# Antibody variants against a HicB family protein

A helical tyrosine, able both to pack and to hydrogen-bond, marked the binding site on this HicB family protein. Around it lay hydrophobic helix surfaces, a few polar and acidic residues, and a strand lined with small side chains.

Target sequence: MKSRNMMAALWEEGGGYVAACPELGVASCGRTPADALSNLKDAVDLYMENARALGFADDLEGALLARRKFASTFEVEG

Starting antibody Fv: VH: QVQLVQSGAEVKKPGASVKVSCKAFGYIFTSDVIHWVRQAPGQGLEWVGWINPKKGLTRYAQKFQGRVTMTRDTSISTAYMELSRLRSDDTAVYYCARMKIRFVMLLDSWGQGTMVTVSS VL: DIQMTQSPSSVSASVGDRVTIACQASQYISWFLNWYQQRPGKAPQLLIYAAFLLQSGVPSRFSGSGSGTDFTLTINSLQPEDFATYYCQQERITLLTFGGGTKLEIK

Computed backbone of the complex, before any changes:
Amino acid sequence: MKSRNMMAALWEEGGGYVAACPELGVASCGRTPADALSNLKDAVDLYMENARALGFADDLEGALLARRKFASTFEVEG
Amino acid sequence: QVQLVQSGAEVKKPGASVKVSCKAFGYIFTSDVIHWVRQAPGQGLEWVGWINPKKGLTRYAQKFQGRVTMTRDTSISTAYMELSRLRSDDTAVYYCARMKIRFVMLLDSWGQGTMVTVSS
Amino acid sequence: DIQMTQSPSSVSASVGDRVTIACQASQYISWFLNWYQQRPGKAPQLLIYAAFLLQSGVPSRFSGSGSGTDFTLTINSLQPEDFATYYCQQERITLLTFGGGTKLEIK
């Protein structure tokens, strides 16, 4: 089985945590950051399974093959 | 703005066929899936099947297998559903709906519906 | 196939009430559940996805909860435009199935 590294962004929301995979736009939640991340992994696995069933596996190639991935934060006026 | 515009109402006799069209606007037609869902008068939503417009790949609910054919014409961004050997219990509003694939798989845009009436 | 069971099939309520609608899946679907609102004579509209996330433009009085097999849609402080039929729908697999619907009527 070939594994791939996917990005995850996590933040606190409504007393829990949200995790999102920016390459695919898939999101999940959990009581803790670890729970949210574990749930995100399951959600991404399912998303790719369904994309293959729908005939869209090729269209996901860019997200799956991206090599250098970076994350940052920036300030906005609120 | 994503918009799906369906063909007009049809009245058919039992045993005939009907072909409903669904023209897509505001997105790349081949990047997403079109689902067909019907609703008999006063009843709930019933899934008929889906088509991948890029590849022409389809899947139908078992109930419709052998009577439904889904096709598309990518040059005019239009999906079609043809239902044959019509019966009175095929009377329903037939909806097309776009399943957005990128980011989250959602039925986030629906056509206005096409009423198909099957009567003697 | 994954069967979806909604309850109640109808509910009468007044403006300002809190309404809760239940949906149960025949097997584990994690959070892969969506809610739709259908007003009379109109196509369904996506309301909630991933069990709890509001679609853009949906008022905050709507909320969803649950995971696994048991899910709930809640409307706080019911408004006149909320009188409609509500459907749950699983997307754990590409063979979609909908709940039977819950008709919300004005009392």

All structures and outcomes here were computed, and none was measured in a laboratory. Antibody residues carry H: or L: for the heavy or light chain and are numbered sequentially along each, while target residues have no prefix.

At the start, CDR-H3 met that tyrosine, Tyr47. CDR-H1 and CDR-H2 covered Leu54 and Phe56, and the light chain reached from Ser28 and Cys29 on the strand to Ala43, Leu46 and Asn50 on the helix. Each mutant was compared with the reference, the best design up to that point.

Mutant 1. Once H:K54H and L:R92N were introduced, the antibody was predicted to bind more loosely. In CDR-H2, H:Lys54 had formed a salt bridge with Asp59. In CDR-L3, L:Arg92 had rested against Leu46 while its backbone hydrogen-bonded to Asn50. The mutant could not be placed reliably on the target, so its contacts offered no explanation, and neither mutation could be blamed alone. The starting design remained the reference.

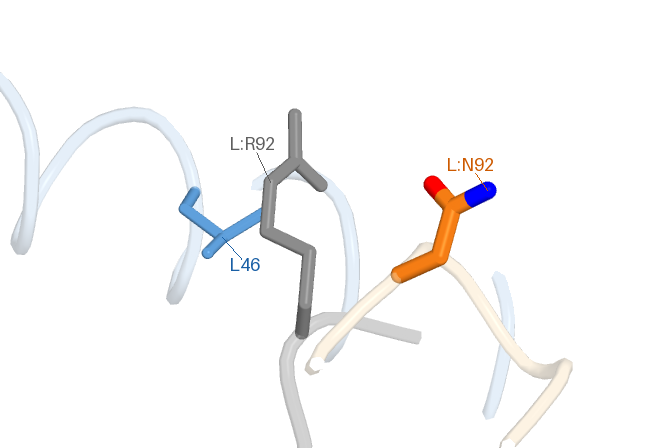
L:R92N beside Leu46, with the old side chain in gray, the new one in orange and the target in blue. Dashes in these pictures mark polar contacts in a single prediction; some don't hold up in repeat predictions, and the text doesn't count them.

Mutant 2. For L:F32H, the predicted outcome was essentially no change in affinity. This CDR-L1 phenylalanine had lain against Ala43 and Leu46, whereas histidine kept only Leu46. A smaller, more polar ring apparently served about as well on this helix face. The reference kept its phenylalanine.

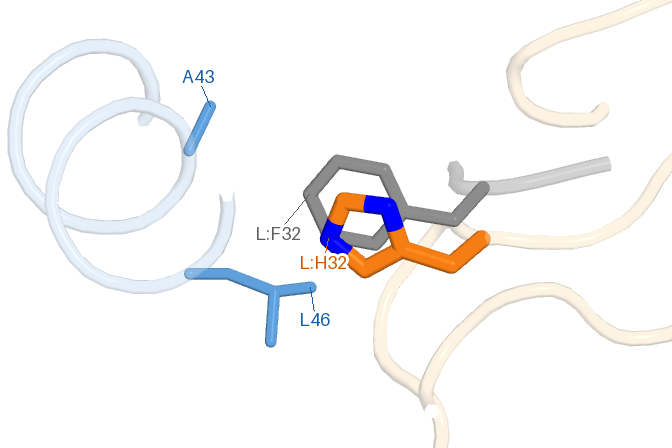
L:F32H with the target's Ala43 and Leu46.

Mutant 3. Following H:K55Q and L:R92V, the target was expected to be bound about as well as by the reference. Glutamine preserved the lysine's hydrogen bond to the Gly55 backbone, an interaction that needs no charge. Valine only grazed Leu46 and Asn50, giving up the arginine's packing and backbone hydrogen bond. Those contacts seemed dispensable, unless the mutations offset each other. Neither was kept.

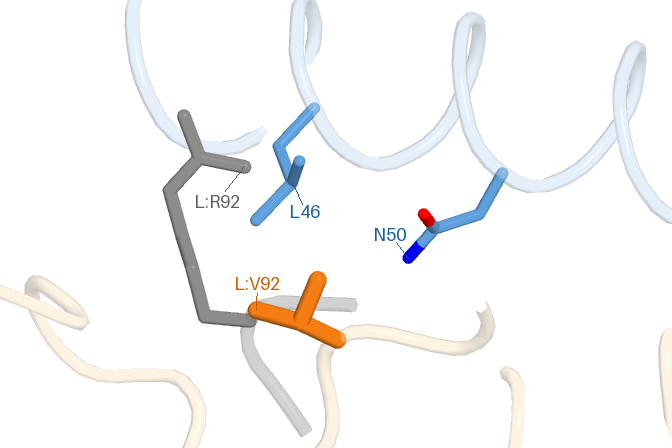
L:R92V with the target's Leu46 and Asn50.

Mutant 4. With L:R92Y present, the antibody's modelled hold on the target stayed about the same. Tyrosine leaned on Leu46 and retained the backbone hydrogen bond to Asn50, just as arginine had. Its ring probably stood in for the arginine's long hydrocarbon stem without adding anything, and the reference was unchanged.

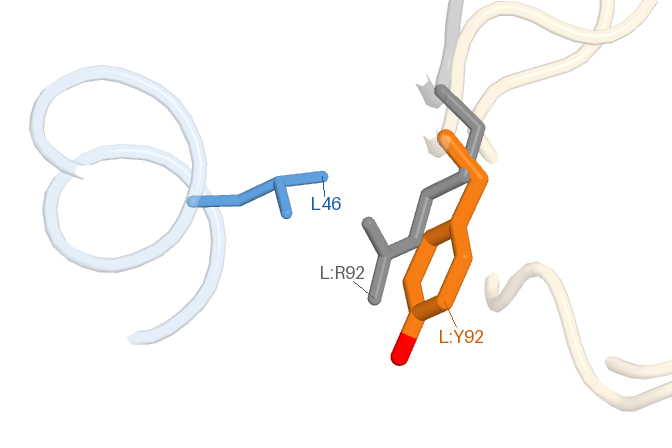
L:R92Y next to the target's Leu46.

Mutant 5. Upon L:E91N, the complex was predicted to form more readily. The CDR-L3 glutamate had scarcely reached Asn50, but the asparagine hydrogen-bonded to it through its own backbone. Elsewhere, the H:Val104 backbone bonded to Tyr47, L:Phe32 settled against Tyr47, and L:Phe52 met Val18. Since the new contacts did not use the asparagine side chain, the benefit was probably indirect, with a shorter, neutral residue letting nearby loops seat better. This mutant became the reference.

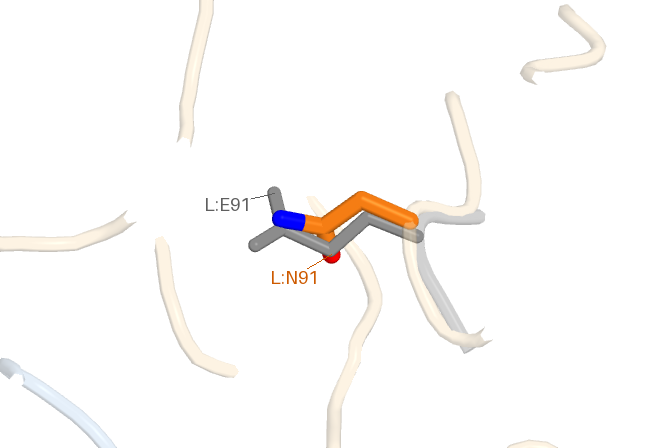
L:E91N, with the earlier antibody laid onto the mutant's pose and no target residue near enough to draw.

Mutant 6. Once H:M99I was introduced, the antibody was predicted to bind far more loosely. H:Met99 in CDR-H3 had only brushed Leu54, and the mutant had no dependable bound arrangement. So light a contact did not explain so large a loss. Possibly the flexible methionine supported the loop in a way that isoleucine, branched near the backbone, could not. Methionine stayed.

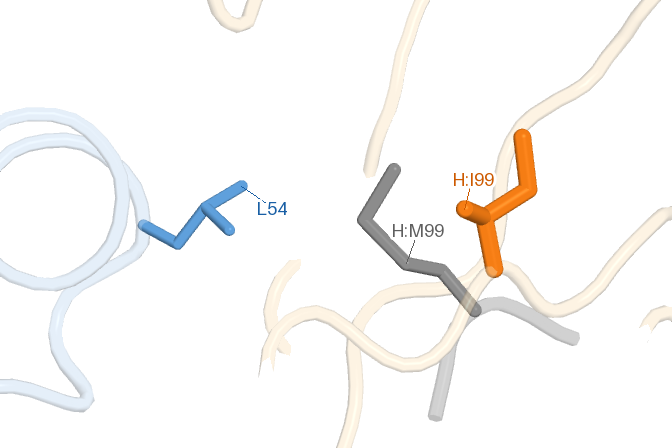
H:M99I near Leu54, with the mutant laid onto the earlier design's pose.

Mutant 7. For L:I93V, the computed outcome was little change in affinity. Both isoleucine and valine merely skirted Asn50, suggesting that the extra carbon did little at this CDR-L3 position. H:Ile101 also lost its contact with Leu60, at no evident cost. The mutation was not carried forward.

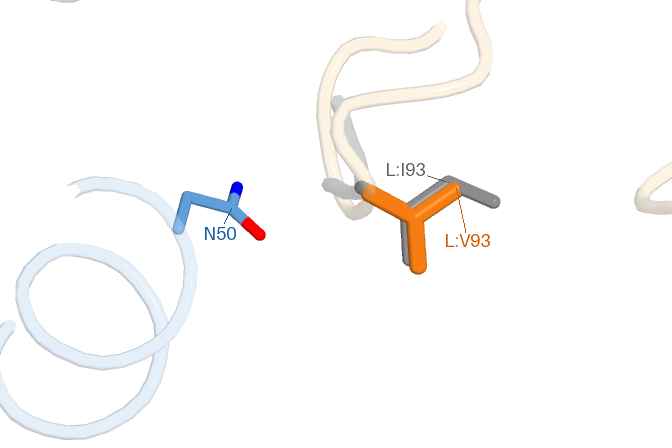
L:I93V beside the target's Asn50.

Mutant 8. Following L:S30L and L:W31N, the target was expected to be bound better than by the reference. In CDR-L1, serine had hardly reached the helix, whereas leucine lay against Asp42, Ala43 and Leu46. The tryptophan had covered Ser28, Cys29 and Asn39, and asparagine instead hydrogen-bonded to Ser28 and the Ala27 backbone. L:Phe52 gained contact with Ser28, while H:Val104 lost its bond to Tyr47. A hydrophobic residue facing the helix and a small polar one facing the strand plausibly suited both surfaces, though their contributions were not separated. Both entered the reference.

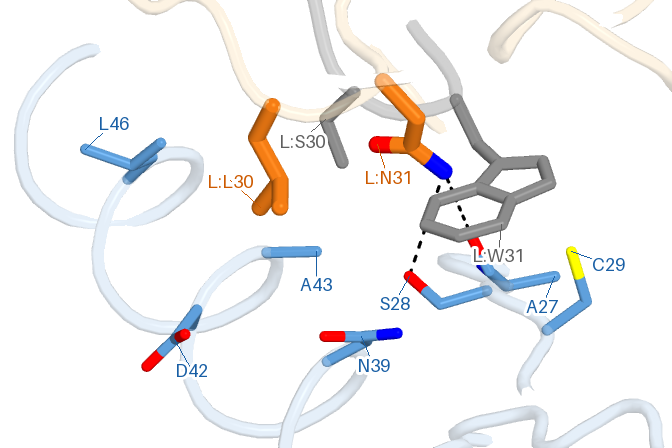
L:S30L and L:W31N among Ala27, Ser28, Cys29, Asn39, Asp42, Ala43 and Leu46.

Mutant 9. With L:N31D present, the predicted hold on the target was much as before. Aspartate kept the hydrogen bond to Ser28 but lost that to the Ala27 backbone, perhaps because a carboxylate lacks the amide's ability to donate. That bond appeared to matter little, and the reference retained asparagine.

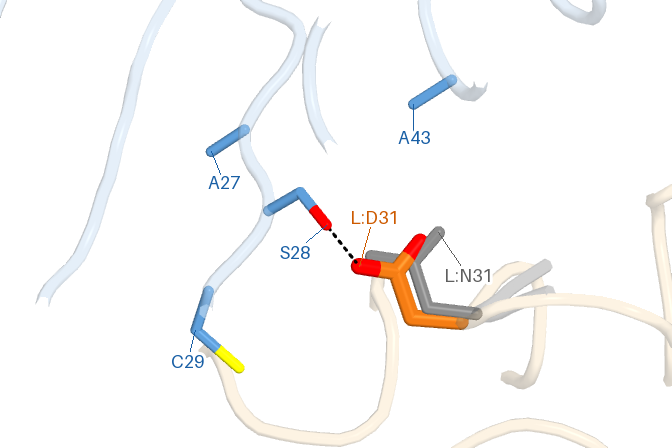
L:N31D with Ala27, Ser28, Cys29 and Ala43.

Mutant 10. Upon H:V104G and L:I93S, the complex was computed to form more readily. H:Val104 had skimmed Leu24, Gly25, Val26 and Tyr47, and glycine stayed in faint contact with all but Val26. L:Ser93 was as marginal to Asn50 as isoleucine had been, and L:Asn31 lost its bond to Ser28. These contacts did not account for the gain. Glycine may have eased the CDR-H3 backbone into a better shape, but neither mutation was tested alone. Both were carried forward.

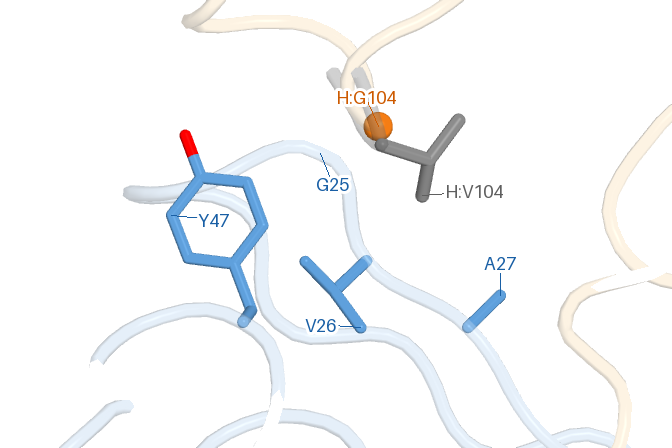
H:V104G with Gly25, Val26, Ala27 and Tyr47.

Mutant 11. Once H:K100N was introduced, the antibody was predicted to bind more tightly. The CDR-H3 lysine had made no lasting target contact, and asparagine only grazed Tyr47. However, the backbones of H:Gly104 and H:Met105 now hydrogen-bonded to Tyr47, and H:Lys54 leaned on Phe56. Meanwhile L:Leu30 lost its packing with Leu46, L:Asn31 its bond to Ala27, and L:Phe52 its packing with Ser28. The mutation probably acted indirectly, through the loop's shape or charge. It joined the reference.

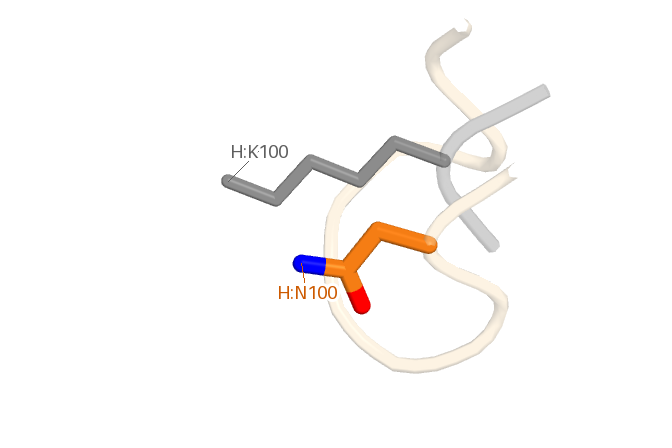
H:K100N, with no target residue near enough to draw.

Mutant 12. For H:M105L with L:F32L, the predicted outcome was a loss of affinity. H:Met105 had nestled among Tyr47, Asn50, Ala51 and Leu54, while leucine reached only Tyr47 and Leu54 and lacked the backbone bond. L:Phe32 had spanned Val26, Ala43, Leu46 and Tyr47, but its replacement kept only Leu46. Other contacts shifted both ways: H:Asn52 gained a bond to the Gly55 backbone, for example, and H:Gly104 lost its bond to Tyr47. Thinner packing around the tyrosine was a likely cause, and the pair was dropped.

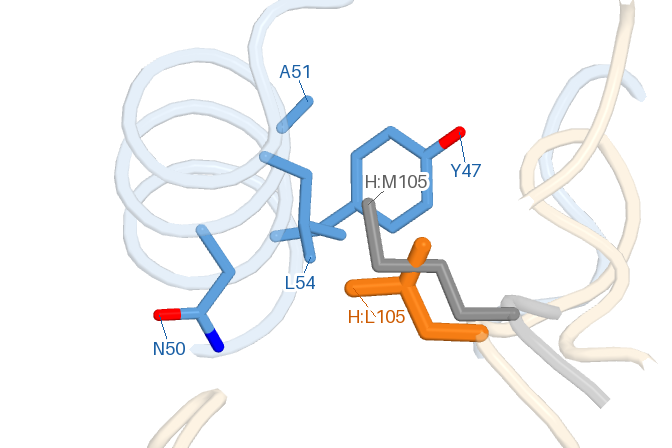
H:M105L among Tyr47, Asn50, Ala51 and Leu54.

Mutant 13. Following H:M105V and L:N31T, the target was expected to be bound far worse than by the reference. Valine held none of the methionine's contacts, and H:Lys54, H:Phe103 and H:Gly104 lost interactions with Phe56, Gly25 and Tyr47, respectively. L:Thr31 hydrogen-bonded to the backbone of Ala27, a residue that asparagine had simply rested against. The short, branched valine was the likelier culprit, although it was not tested separately. The reference stood.

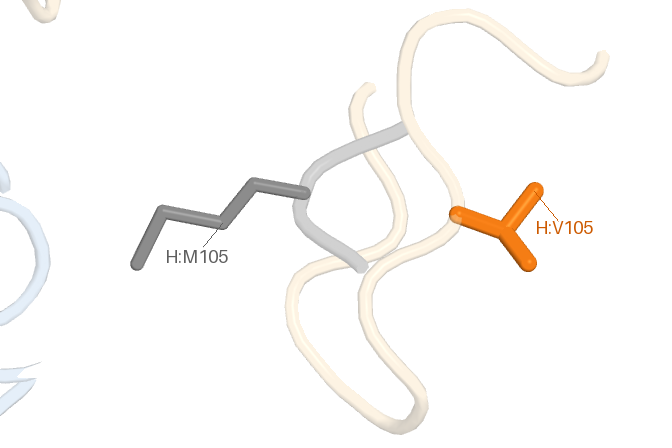
H:M105V, with the earlier antibody laid onto the mutant's pose and no target residue near enough to draw.

Mutant 14. With H:K54I present, the modelled hold on the target stayed about level. Lysine had touched Phe56 and paired with Asp59, whereas isoleucine made no persistent contact. L:Phe32 also slipped off Tyr47. The salt bridge seemed to add little, as often happens when water competes for the charges. The mutation was not kept.

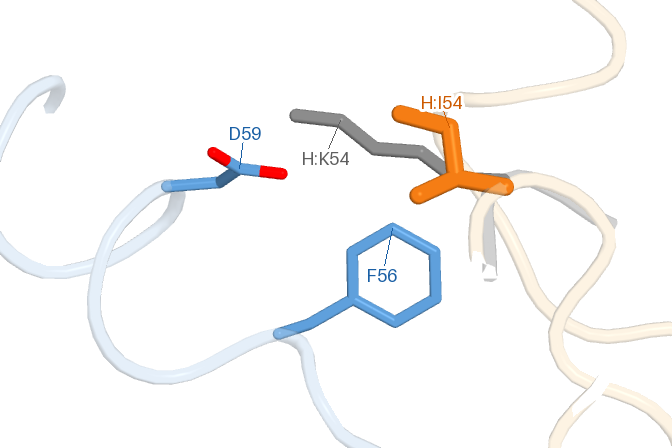
H:K54I with the target's Phe56 and Asp59.

Mutant 15. Upon H:F103R, the complex was predicted to form about as readily. Phenylalanine had covered Leu24 and Gly25 in a target loop, which arginine only brushed. The backbone bonds from H:Gly104 and H:Met105 to Tyr47 disappeared, as did the contact of H:Lys54 with Phe56. Renewed interactions of H:Ile101 with Leu60, L:Leu30 with Leu46 and L:Asn31 with Ala27 may have compensated. Phenylalanine stayed.

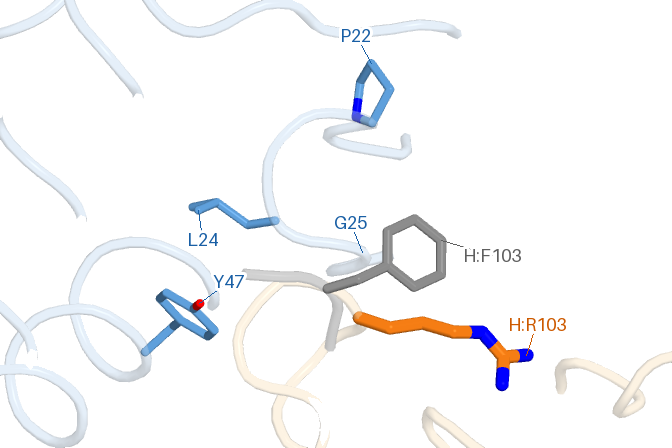
H:F103R with Pro22, Leu24, Gly25 and Tyr47.

Mutant 16. Once H:W50E and L:T94N were introduced, the antibody was predicted to bind more loosely. The CDR-H2 tryptophan had lain over Ala53 and Leu54, but glutamate hardly reached Leu54. L:Asn94 preserved the threonine's packing with Asn50 and Leu54 and added a bond to the Asn50 backbone, while H:Lys54 lost Phe56. Trading a broad ring for a charge beside hydrophobic residues probably outweighed the new bond, though the mutations were only seen together. Neither was kept.

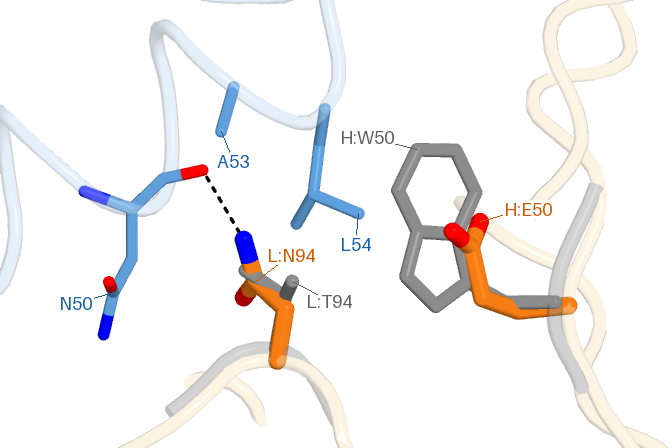
H:W50E and L:T94N with Asn50, Ala53 and Leu54.

The best design overall was mutant 11, which carried H:K100N, H:V104G, L:S30L, L:W31N, L:E91N and L:I93S. It was predicted to bind far better than the start, and its interface was modelled with confidence.

Final sequence: VH: QVQLVQSGAEVKKPGASVKVSCKAFGYIFTSDVIHWVRQAPGQGLEWVGWINPKKGLTRYAQKFQGRVTMTRDTSISTAYMELSRLRSDDTAVYYCARMNIRFGMLLDSWGQGTMVTVSS VL: DIQMTQSPSSVSASVGDRVTIACQASQYILNFLNWYQQRPGKAPQLLIYAAFLLQSGVPSRFSGSGSGTDFTLTINSLQPEDFATYYCQQNRSTLLTFGGGTKLEIK

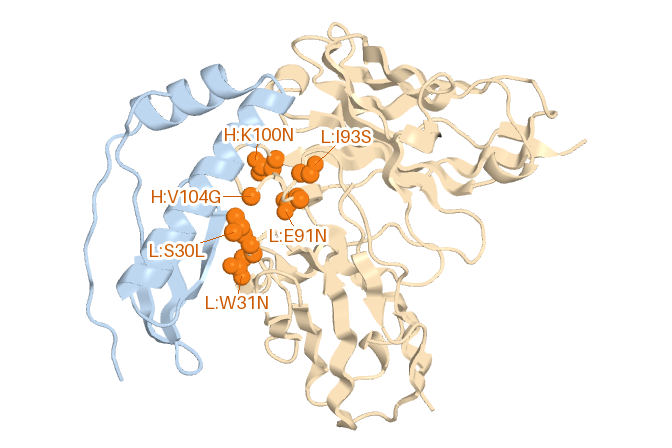
The whole final complex, with the target in pale blue, the antibody in pale orange and side chains that differ from the start as orange spheres.

Overall, the predictions favored hydrophobic coverage of the target from Ala43 to Phe56. A long, unbranched H:Met105 lay among Tyr47, Asn50, Ala51 and Leu54, flanked by rings at H:50 and L:32 and a leucine at L:30. H:Val33, H:Asn52 and H:Ile101 added contacts around Phe56 but were never varied. Hydrogen bonds to Tyr47 and Asn50 came from the antibody's backbone, and the favored loops carried compact, neutral residues: asparagine at L:91 and H:100 and, on the evidence of paired mutations, asparagine at L:31, glycine at H:104 and serine at L:93.

Positions H:54, H:55, H:103 and L:92 each tolerated a change of charge, although H:K54H with L:R92N fared worse. The predictions argued against isoleucine in place of H:Met99, despite its slight contact, and against combinations that shortened H:Met105 or put an acid in place of H:Trp50.